The target is the urease accessory protein UreE from Psychrobacter, possibly a single domain of it. UreE proteins help deliver nickel to urease. The site considered here spans a helix, neighbouring strands and their loops, and the binder is a nanobody.

Target sequence: MKIYTQRLDKSDLNAVQQALIDSHKKAKNFLYLDFDTRQRSRFKAETQHQEAVGVDLPRTETIKNGSVLADNQGNLIQIMAAKQALIEVTADNSFDLMKGAYHLGNRHVPLMITPKALYFEPDHVLEAMLNQLRLRTQAVQAPFEPETGAYKGNHGGHSHGHDHSHRHGHSHD

Starting nanobody: QVQLVETGGGLVQPGGSLRLSCTASGFTYSSDVMTWYRQAPGKQRELVAVIVISENETNYTDSVRGRFTISRDNTKNMVYLQMNSLKPEDTAVYYCNVRDSNSWGQGTQVTVSS

Predicted complex (target, then binder):
């Protein structure tokens, strides 16, 4: 079983590594992971050929859609967001959709935002709240890439941005 | 269960040629991507060449582009690396691999005398 222990930035790939990744992209040969799995640093998964792989990253690393992982023998794999169950939120106008985003954000819901819809992981209480606000909800299957904060609180320790509730130090921006 | 056997290495003078062969067996499914790696003394194993069979495409690391050619035999499940204009810096153990393989062969030694 291959165990992937390192995440590579795109700038870290040399020319032939990039060529191998490009060949994988053309063949659509990816490791598909849902959002919850991508938040973990240690897990097992299966390729589309039902071969077991391991992931064991430092807890400081984050797996995103398109991330490239390496093992200790020069093997590379690319991660893509799997389709997963989501709730799609729509409204007759953008102002109502903004209210939905505010209420979901106030509850710290991981939220994917597009010009015409919001998406979040299924939750009956949140769906009921949105329906009371006259927003439409529908179950869908889609890749999930929720919004990230303006700053993560671990850029060289005590970084911050426009996180109004948790200012703990200086930001260089 | 994938078994890889590399052959065709040897001692050659600068400017010479060698043809490496790789036999791959024990597949549980058809492999679409076959590769050559090399490992020089004291260095990490590096990817040298790739062939994507379904796209009929090849790619190479810059140091070998124009000198090395990867190819395969559709009927024998074999992959080749034709190495021309060899240089001392090409001295290494050469390994073939297939995508999703969990194992390596013993490799074949290529030595280019200066």
């Amino acid at each position: 079983m291959k165990i992937y222990t390192q995440r590579l930035d795109k700038s870290d790939l040399n020319a032939v590594q990039q060529a191998l990744i490009d060949s994988h992209k053309k063949a659509k040969n990816f490791l598909y992971l849902d959002f919850d799995t991508r938040q973990r640093s240690r897990f097992k998964a299966e390729t589309q050929h039902q071969e077991a792989v391991g992931v064991d990253l430092p807890r400081t690393e984050t797996i995103k859609n398109g991330s490239v992982l390496a093992d200790n023998q020069g093997n590379l794999i690319q991660i893509m967001a799997a389709k997963q169950a989501l709730i799609e939120v729509t409204a007759d106008n953008s102002f109502d959709l903004m209210k939905g985003a505010y209420h979901l954000g106030n509850r710290h819901v991981p939220l994917m935002i597009t010009p015409k819809a919001l998406y979040f992981e299924p939750d009956h209480v949140l769906e009921a709240m949105l329906n009371q606000l006259r927003l439409r909800t529908q179950a869908v299957q889609a890749p999930f890439e929720p919004e990230t904060g303006a700053y993560k609180g671990n850029h060289g320790g005590h970084s911050h941005g426009h996180d109004h509730s948790h200012r703990h130090g200086h930001s260089h921006d | 269960q994938v078994q890889l056997v590399e052959t065709g290495g040897g001692l050659v003078q600068p400017g010479g040629s060698l043809r490496l062969s790789c036999t791959a067996s024990g597949f549980t499914y058809s492999s679409d991507v076959m590769t050559w790696y090399r490992q020089a003394p004291g260095k990490q194993r590096e990817l040298v060449a790739v062939i994507v069979i379904s796209e009929n495409e090849t790619n190479y690391t810059d140091s070998v582009r124009g000198r090395f050619t990867i190819s395969r035999d559709n009927t024998k499940n074999m992959v080749y690396l034709q190495m021309n204009s060899l240089k001392p810096e090409d001295t290494a153990v050469y390994y073939c691999n297939v995508r999703d393989s969990n194992s390596w062969g013993q490799g074949t030694q290529v030595t280019v005398s200066s």

Residues are numbered sequentially along each chain, without an antibody numbering scheme. All structures are models, and every effect on binding is predicted from them rather than measured.

At the start, binder L47 rests against V16 and L20 of the target helix, and binder N59 against target A19. The backbone of binder S101 hydrogen-bonds to target K2, while binder W104 lies against target Q73. Each mutant is made from the best nanobody so far, called the template.

## Mutant 1: D100P

D100P, in CDR3, gives a predicted loss. The aspartate only grazes target K2, N29 and E51, yet with proline the nanobody cannot be placed reliably. Proline restricts the backbone and removes an amide hydrogen, which may not suit this point in the loop.

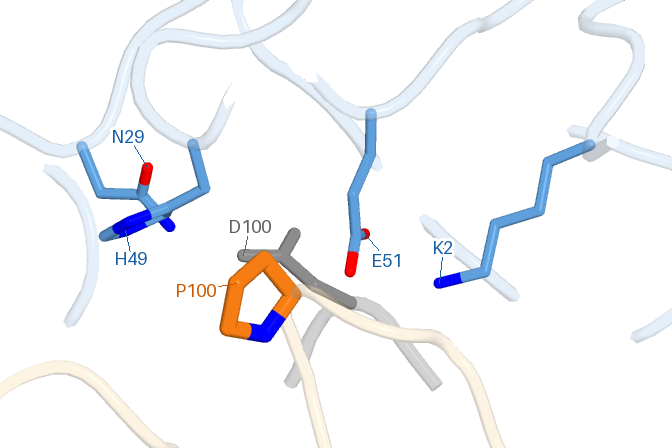
D100P is overlaid on the template's pose near target K2, N29, H49 and E51, with the old side chain gray, the new one orange and target residues blue. Only one of the repeated predictions is pictured each time, with dashes for its possible hydrogen bonds; a bond that most other predictions lack is treated as absent in the text.

## Mutant 2: V50S

With V50S, in CDR2, the modelled interface deteriorates. The valine has no stable target contact and the mutant has no dependable pose, so contacts leave the result unexplained.

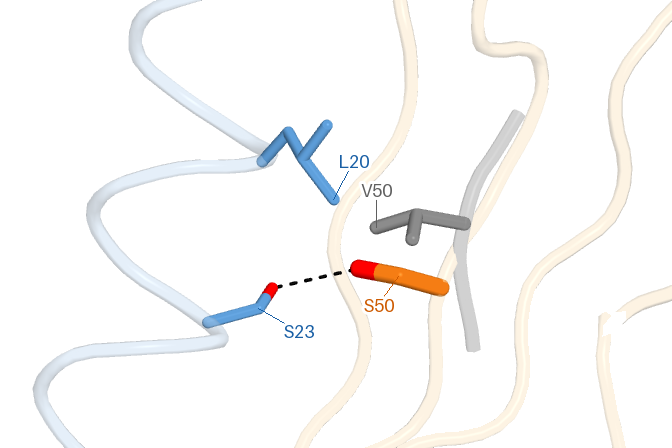
V50S is shown beside target L20 and S23.

## Mutant 3: E57Q and N59D

Combining the CDR2 edits E57Q and N59D lowers predicted affinity. In the template, E57 brushes target K26 and N59 sits against target A19; the mutant's placement is uncertain. Moving a negative charge from near a lysine to beside a nonpolar alanine may be unfavourable, though neither edit is isolated.

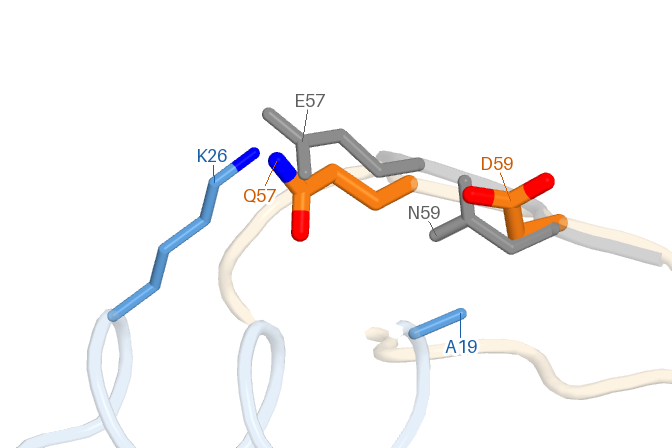
E57Q and N59D are overlaid on the template's pose near target A19 and K26.

## Mutant 4: E55W

E55W, also in CDR2, brings a predicted loss. The glutamate lies just within reach of target K26, and no convincing pose emerges with tryptophan. The bulky ring may be hard to accommodate, or a weak charge attraction may be missed.

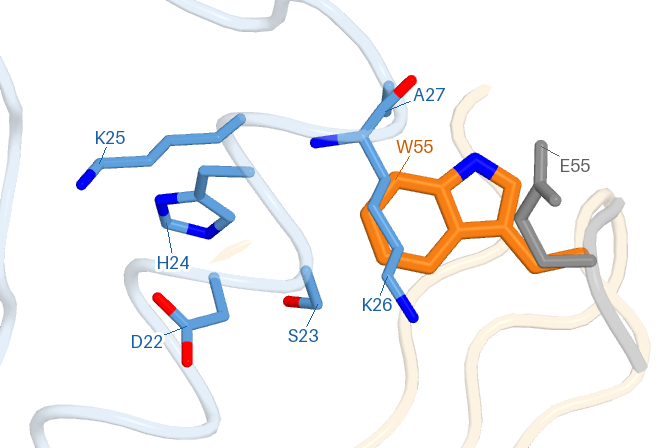
E55W is overlaid on the template's pose beside target residues D22 to A27.

## Mutant 5: Y29F and D32V

Y29F and D32V, both in CDR1, leave predicted affinity about the same. Neither aromatic residue at position 29 steadily engages the target, and the valine gives up the aspartate's faint contact with target A27. Binder V33 and V50 settle against target S23 and L20, respectively, without net benefit. The starting nanobody remains the template.

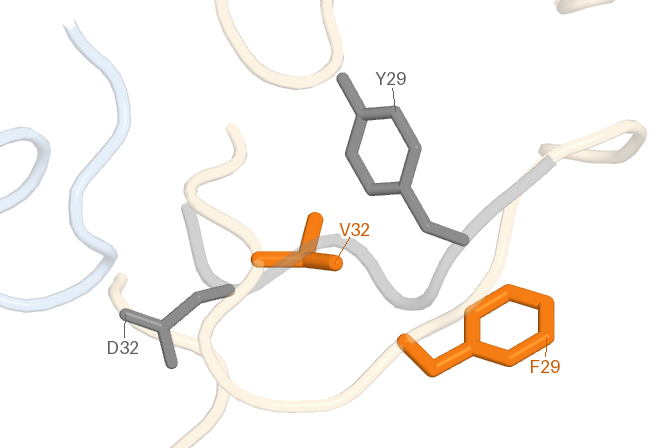
Y29F and D32V are shown with the template overlaid on the new pose and no target residue close enough to draw.

## Mutant 6: N59M and R99T

When N59M in CDR2 accompanies R99T in CDR3, the modelled interface deteriorates. Beforehand, the asparagine meets target A19 and the arginine skims target A27 and N29. The mutant has no reliable placement, and the effects of its edits cannot be separated.

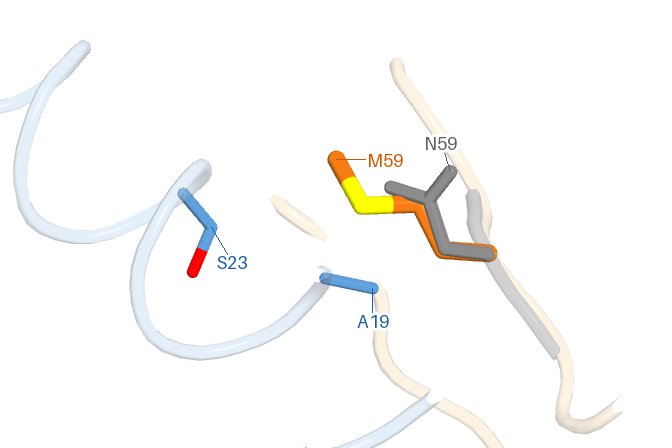
N59M is overlaid on the template's pose near target A19 and S23.

## Mutant 7: V33T and T35F

The CDR1 pair V33T and T35F produces a predicted loss. Both original residues lightly touch target L20, and the valine also reaches target S23. A phenyl ring might crowd the helix, but the mutant's pose is too uncertain to confirm this.

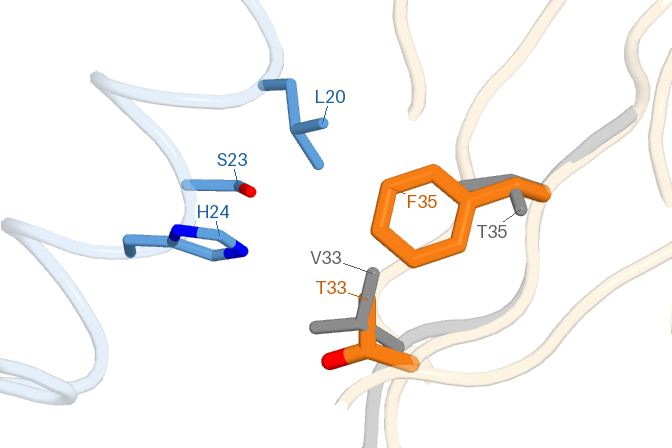
V33T and T35F are overlaid on the template's pose near target L20, S23 and H24.

## Mutant 8: D100L

D100L, in CDR3, gives a predicted gain. Where aspartate only grazes target K2, N29 and E51, leucine nestles against target H24, N29 and I77. This partly nonpolar patch probably suits a hydrocarbon side chain better than a carboxylate, which is costly to strip of water. Binder V33 also gains packing with target S23, and binder V50 with target L20. This mutant becomes the template.

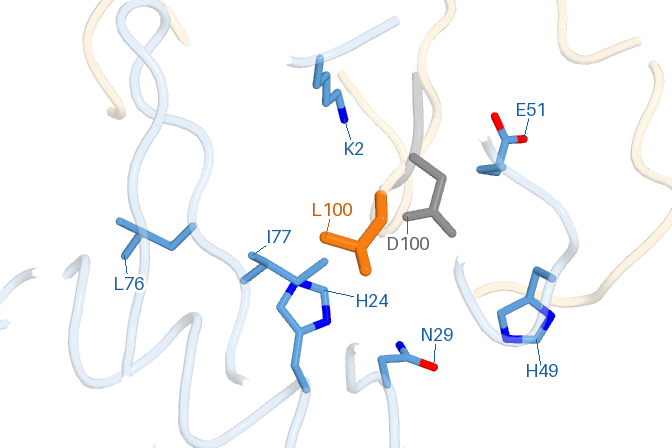
D100L is shown among target residues including H24, N29, E51 and I77.

## Mutant 9: E57K and R99K

With E57K in CDR2 and R99K in CDR3, predicted affinity is much lower. In the current template, E57 forms a salt bridge with target K26, while R99 lies against target N29 and H49 and hydrogen-bonds to the latter. The mutant cannot be positioned with confidence. Repulsion between the new K57 and target K26 is a plausible cause, although R99K may contribute.

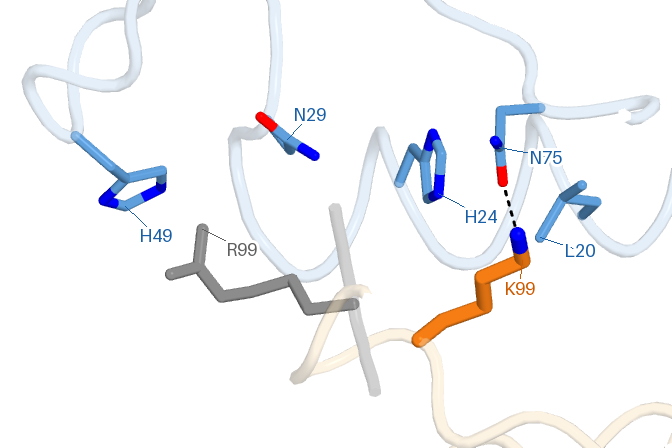
R99K is shown with target L20, H24, N29, H49 and N75.

## Mutant 10: T28S and N102S

With T28S in CDR1 and N102S in CDR3, the modelled interface improves greatly. Position 28 makes no steady contact before or after. Binder N102 packs against target K2 and E51 and hydrogen-bonds to target E51 and the A52 backbone, whereas the smaller serine rests on target M1.

Elsewhere, binder D32 gains a hydrogen bond to target N29, and binder T61 replaces N59 against target V16. Binder R99 trades its hydrogen bond to target H49 for packing on target E51, and binder L47 leaves target Q17. The benefit may come from this broader resettling, but cannot be assigned to either edit. Both are carried forward.

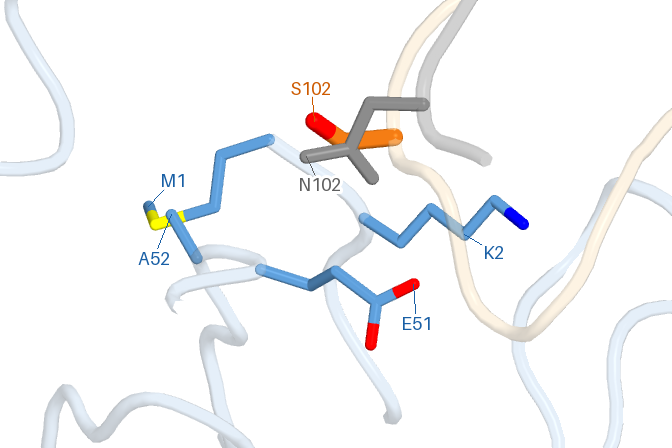
N102S is shown with target M1, K2, E51 and A52.

## Mutant 11: N59F and R99H

N59F in CDR2 and R99H in CDR3 together cause a large predicted loss. The template's N59 contacts target A19, and its R99 lies along target H49 and E51. Rigid rings may fit these places poorly, but without a trustworthy pose neither can be singled out.

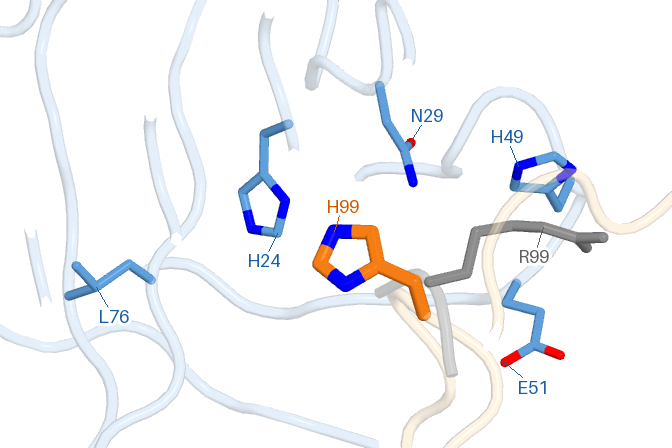
R99H is shown with target H24, N29, H49, E51 and L76.

## Mutant 12: D32E and N97Y

After D32E in CDR1 and N97Y in CDR3, the modelled interface deteriorates sharply. Lengthening the acid reduces a hydrogen bond with target N29 to a glancing contact. The tyrosine leans on target K2, where the asparagine only skims target K2 and N75.

Binder R99 exchanges its packing on target H49 and E51 for a salt bridge to E51 and a backbone hydrogen bond to target K2. Binder W104 gains target Q73, but binder L100 loses target H24. The new contacts apparently fail to repay the disturbed fit.

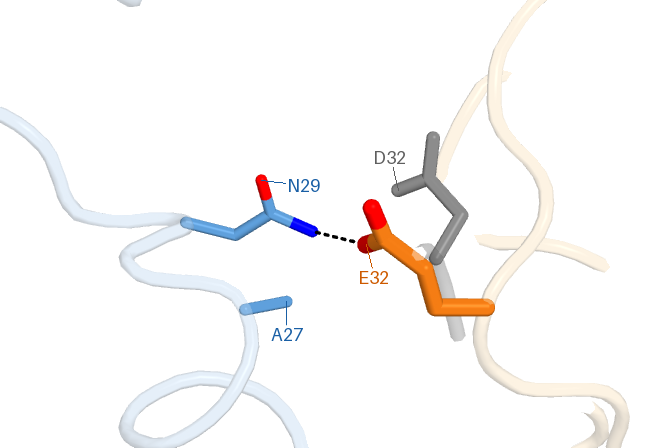
D32E is shown beside target A27 and N29.

## Mutant 13: Y29S and V52L

Y29S in CDR1 and V52L in CDR2 raise predicted affinity. Position 29 has no stable contact in either form. At position 52, leucine keeps valine's contact with target S23 and extends to target K26, perhaps exploiting the lysine's hydrocarbon stem. Binder L47 regains target Q17, while binder E55 loses a salt bridge to target K26. Added helix packing is a reasonable explanation, though Y29S may act indirectly. Both edits enter the template.

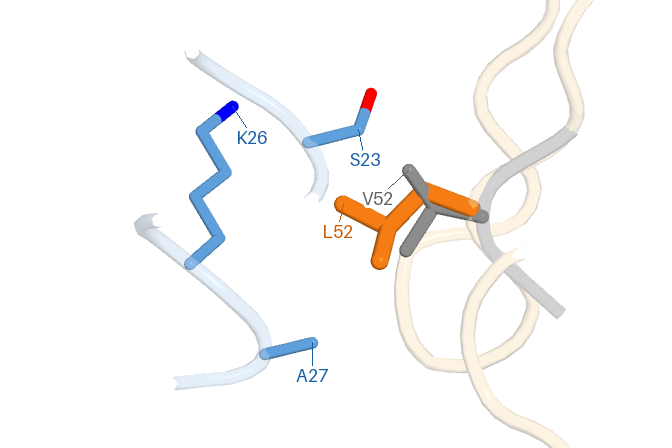
V52L is shown beside target S23, K26 and A27.

## Mutant 14: R99K and L100D

The CDR3 edits R99K and L100D lead to a large predicted loss. In the template, R99 contacts target N29, H49 and E51. Binder L100 fits against target H24, N29, T47 and I77, and its backbone hydrogen-bonds to target E51. No reliable pose is found for the mutant. Undoing D100L probably explains part of the loss by returning a charge to this patch.

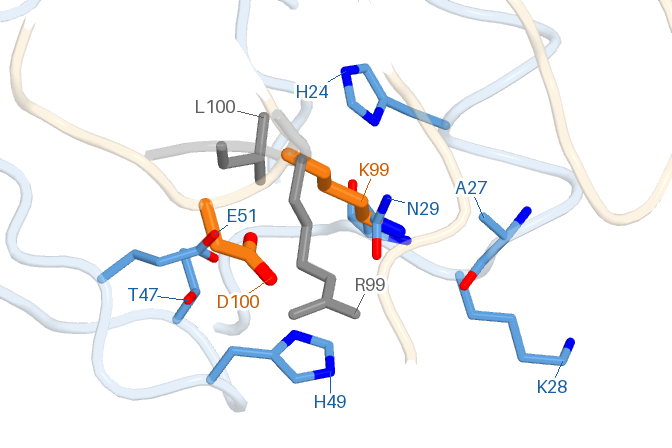
R99K and L100D are overlaid on the template's pose near target residues including H24, N29, T47, H49 and E51.

## Mutant 15: R99P

R99P, in CDR3, yields a predicted gain. Arginine's packing on target N29, H49 and E51 gives way to proline's contact with target H24 and backbone hydrogen bonds to target Y4 and N75. Binder V33 and L100 lose contact with that histidine. Meanwhile, binder V2 gains packing and a backbone hydrogen bond with target E51, and binder S28 hydrogen-bonds to the backbone of target H49.

Proline may hold the loop in a useful shape while freeing room around target H49 and E51. Threonine, lysine and histidine, tried here only alongside other edits, offer no such constraint. R99P is kept.

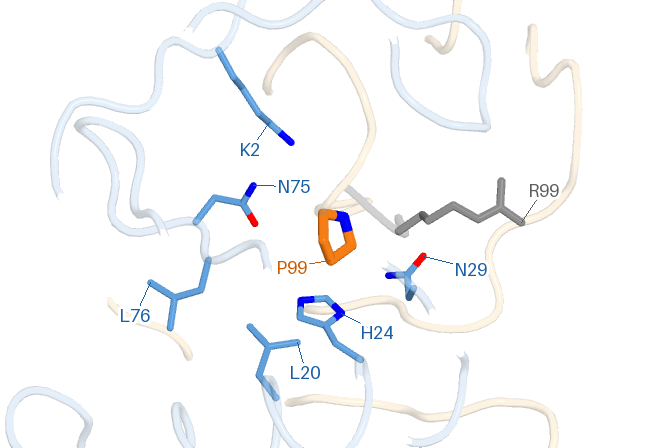
R99P is shown with the template overlaid on the new pose, near target K2, L20, H24, N29, N75 and L76.

## The resulting design

The best design is mutant 15, which carries T28S, Y29S, V52L, R99P, D100L and N102S. Its predicted affinity is much higher than that of the starting nanobody.

Final sequence: QVQLVETGGGLVQPGGSLRLSCTASGFSSSSDVMTWYRQAPGKQRELVAVILISENETNYTDSVRGRFTISRDNTKNMVYLQMNSLKPEDTAVYYCNVPLSSSWGQGTQVTVSS

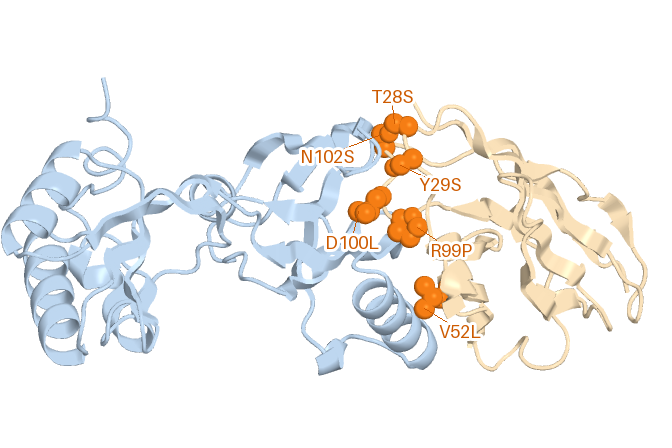
The whole final complex is shown with the target pale blue, the binder pale orange and the side chains that differ from the start as orange spheres.

## What the target asks of a binder

The predictions favour a CDR3 that combines nonpolar packing with backbone hydrogen bonds. The clearest evidence, from single edits, supports proline at binder position 99, against target H24, and leucine at 100, against target N29, F30, T47, Q48 and I77. Around them, binder N97, V98, S101 and S102 hydrogen-bond to target K2. Small serines at 28, 29 and 102 end up bonding to target H49 or E51, although each arrives in a paired edit.

Along the target helix, the models favour aliphatic side chains of moderate size: binder L47 and V50 over target L20, and binder L52 against target S23 and K26, with an acid at binder position 57 to pair with that lysine. The nanobody's framework residues Y37, R45 and W104 add packing and hydrogen bonds across target D71 and Q73 to N75.

The predictions argue against aspartate or proline at binder position 100, serine at 50 and tryptophan at 55. More tentatively, because the evidence comes from paired edits, they discourage removing or reversing the charge at 57, replacing N59, lengthening D32, and placing aromatic rings at 35 or 97.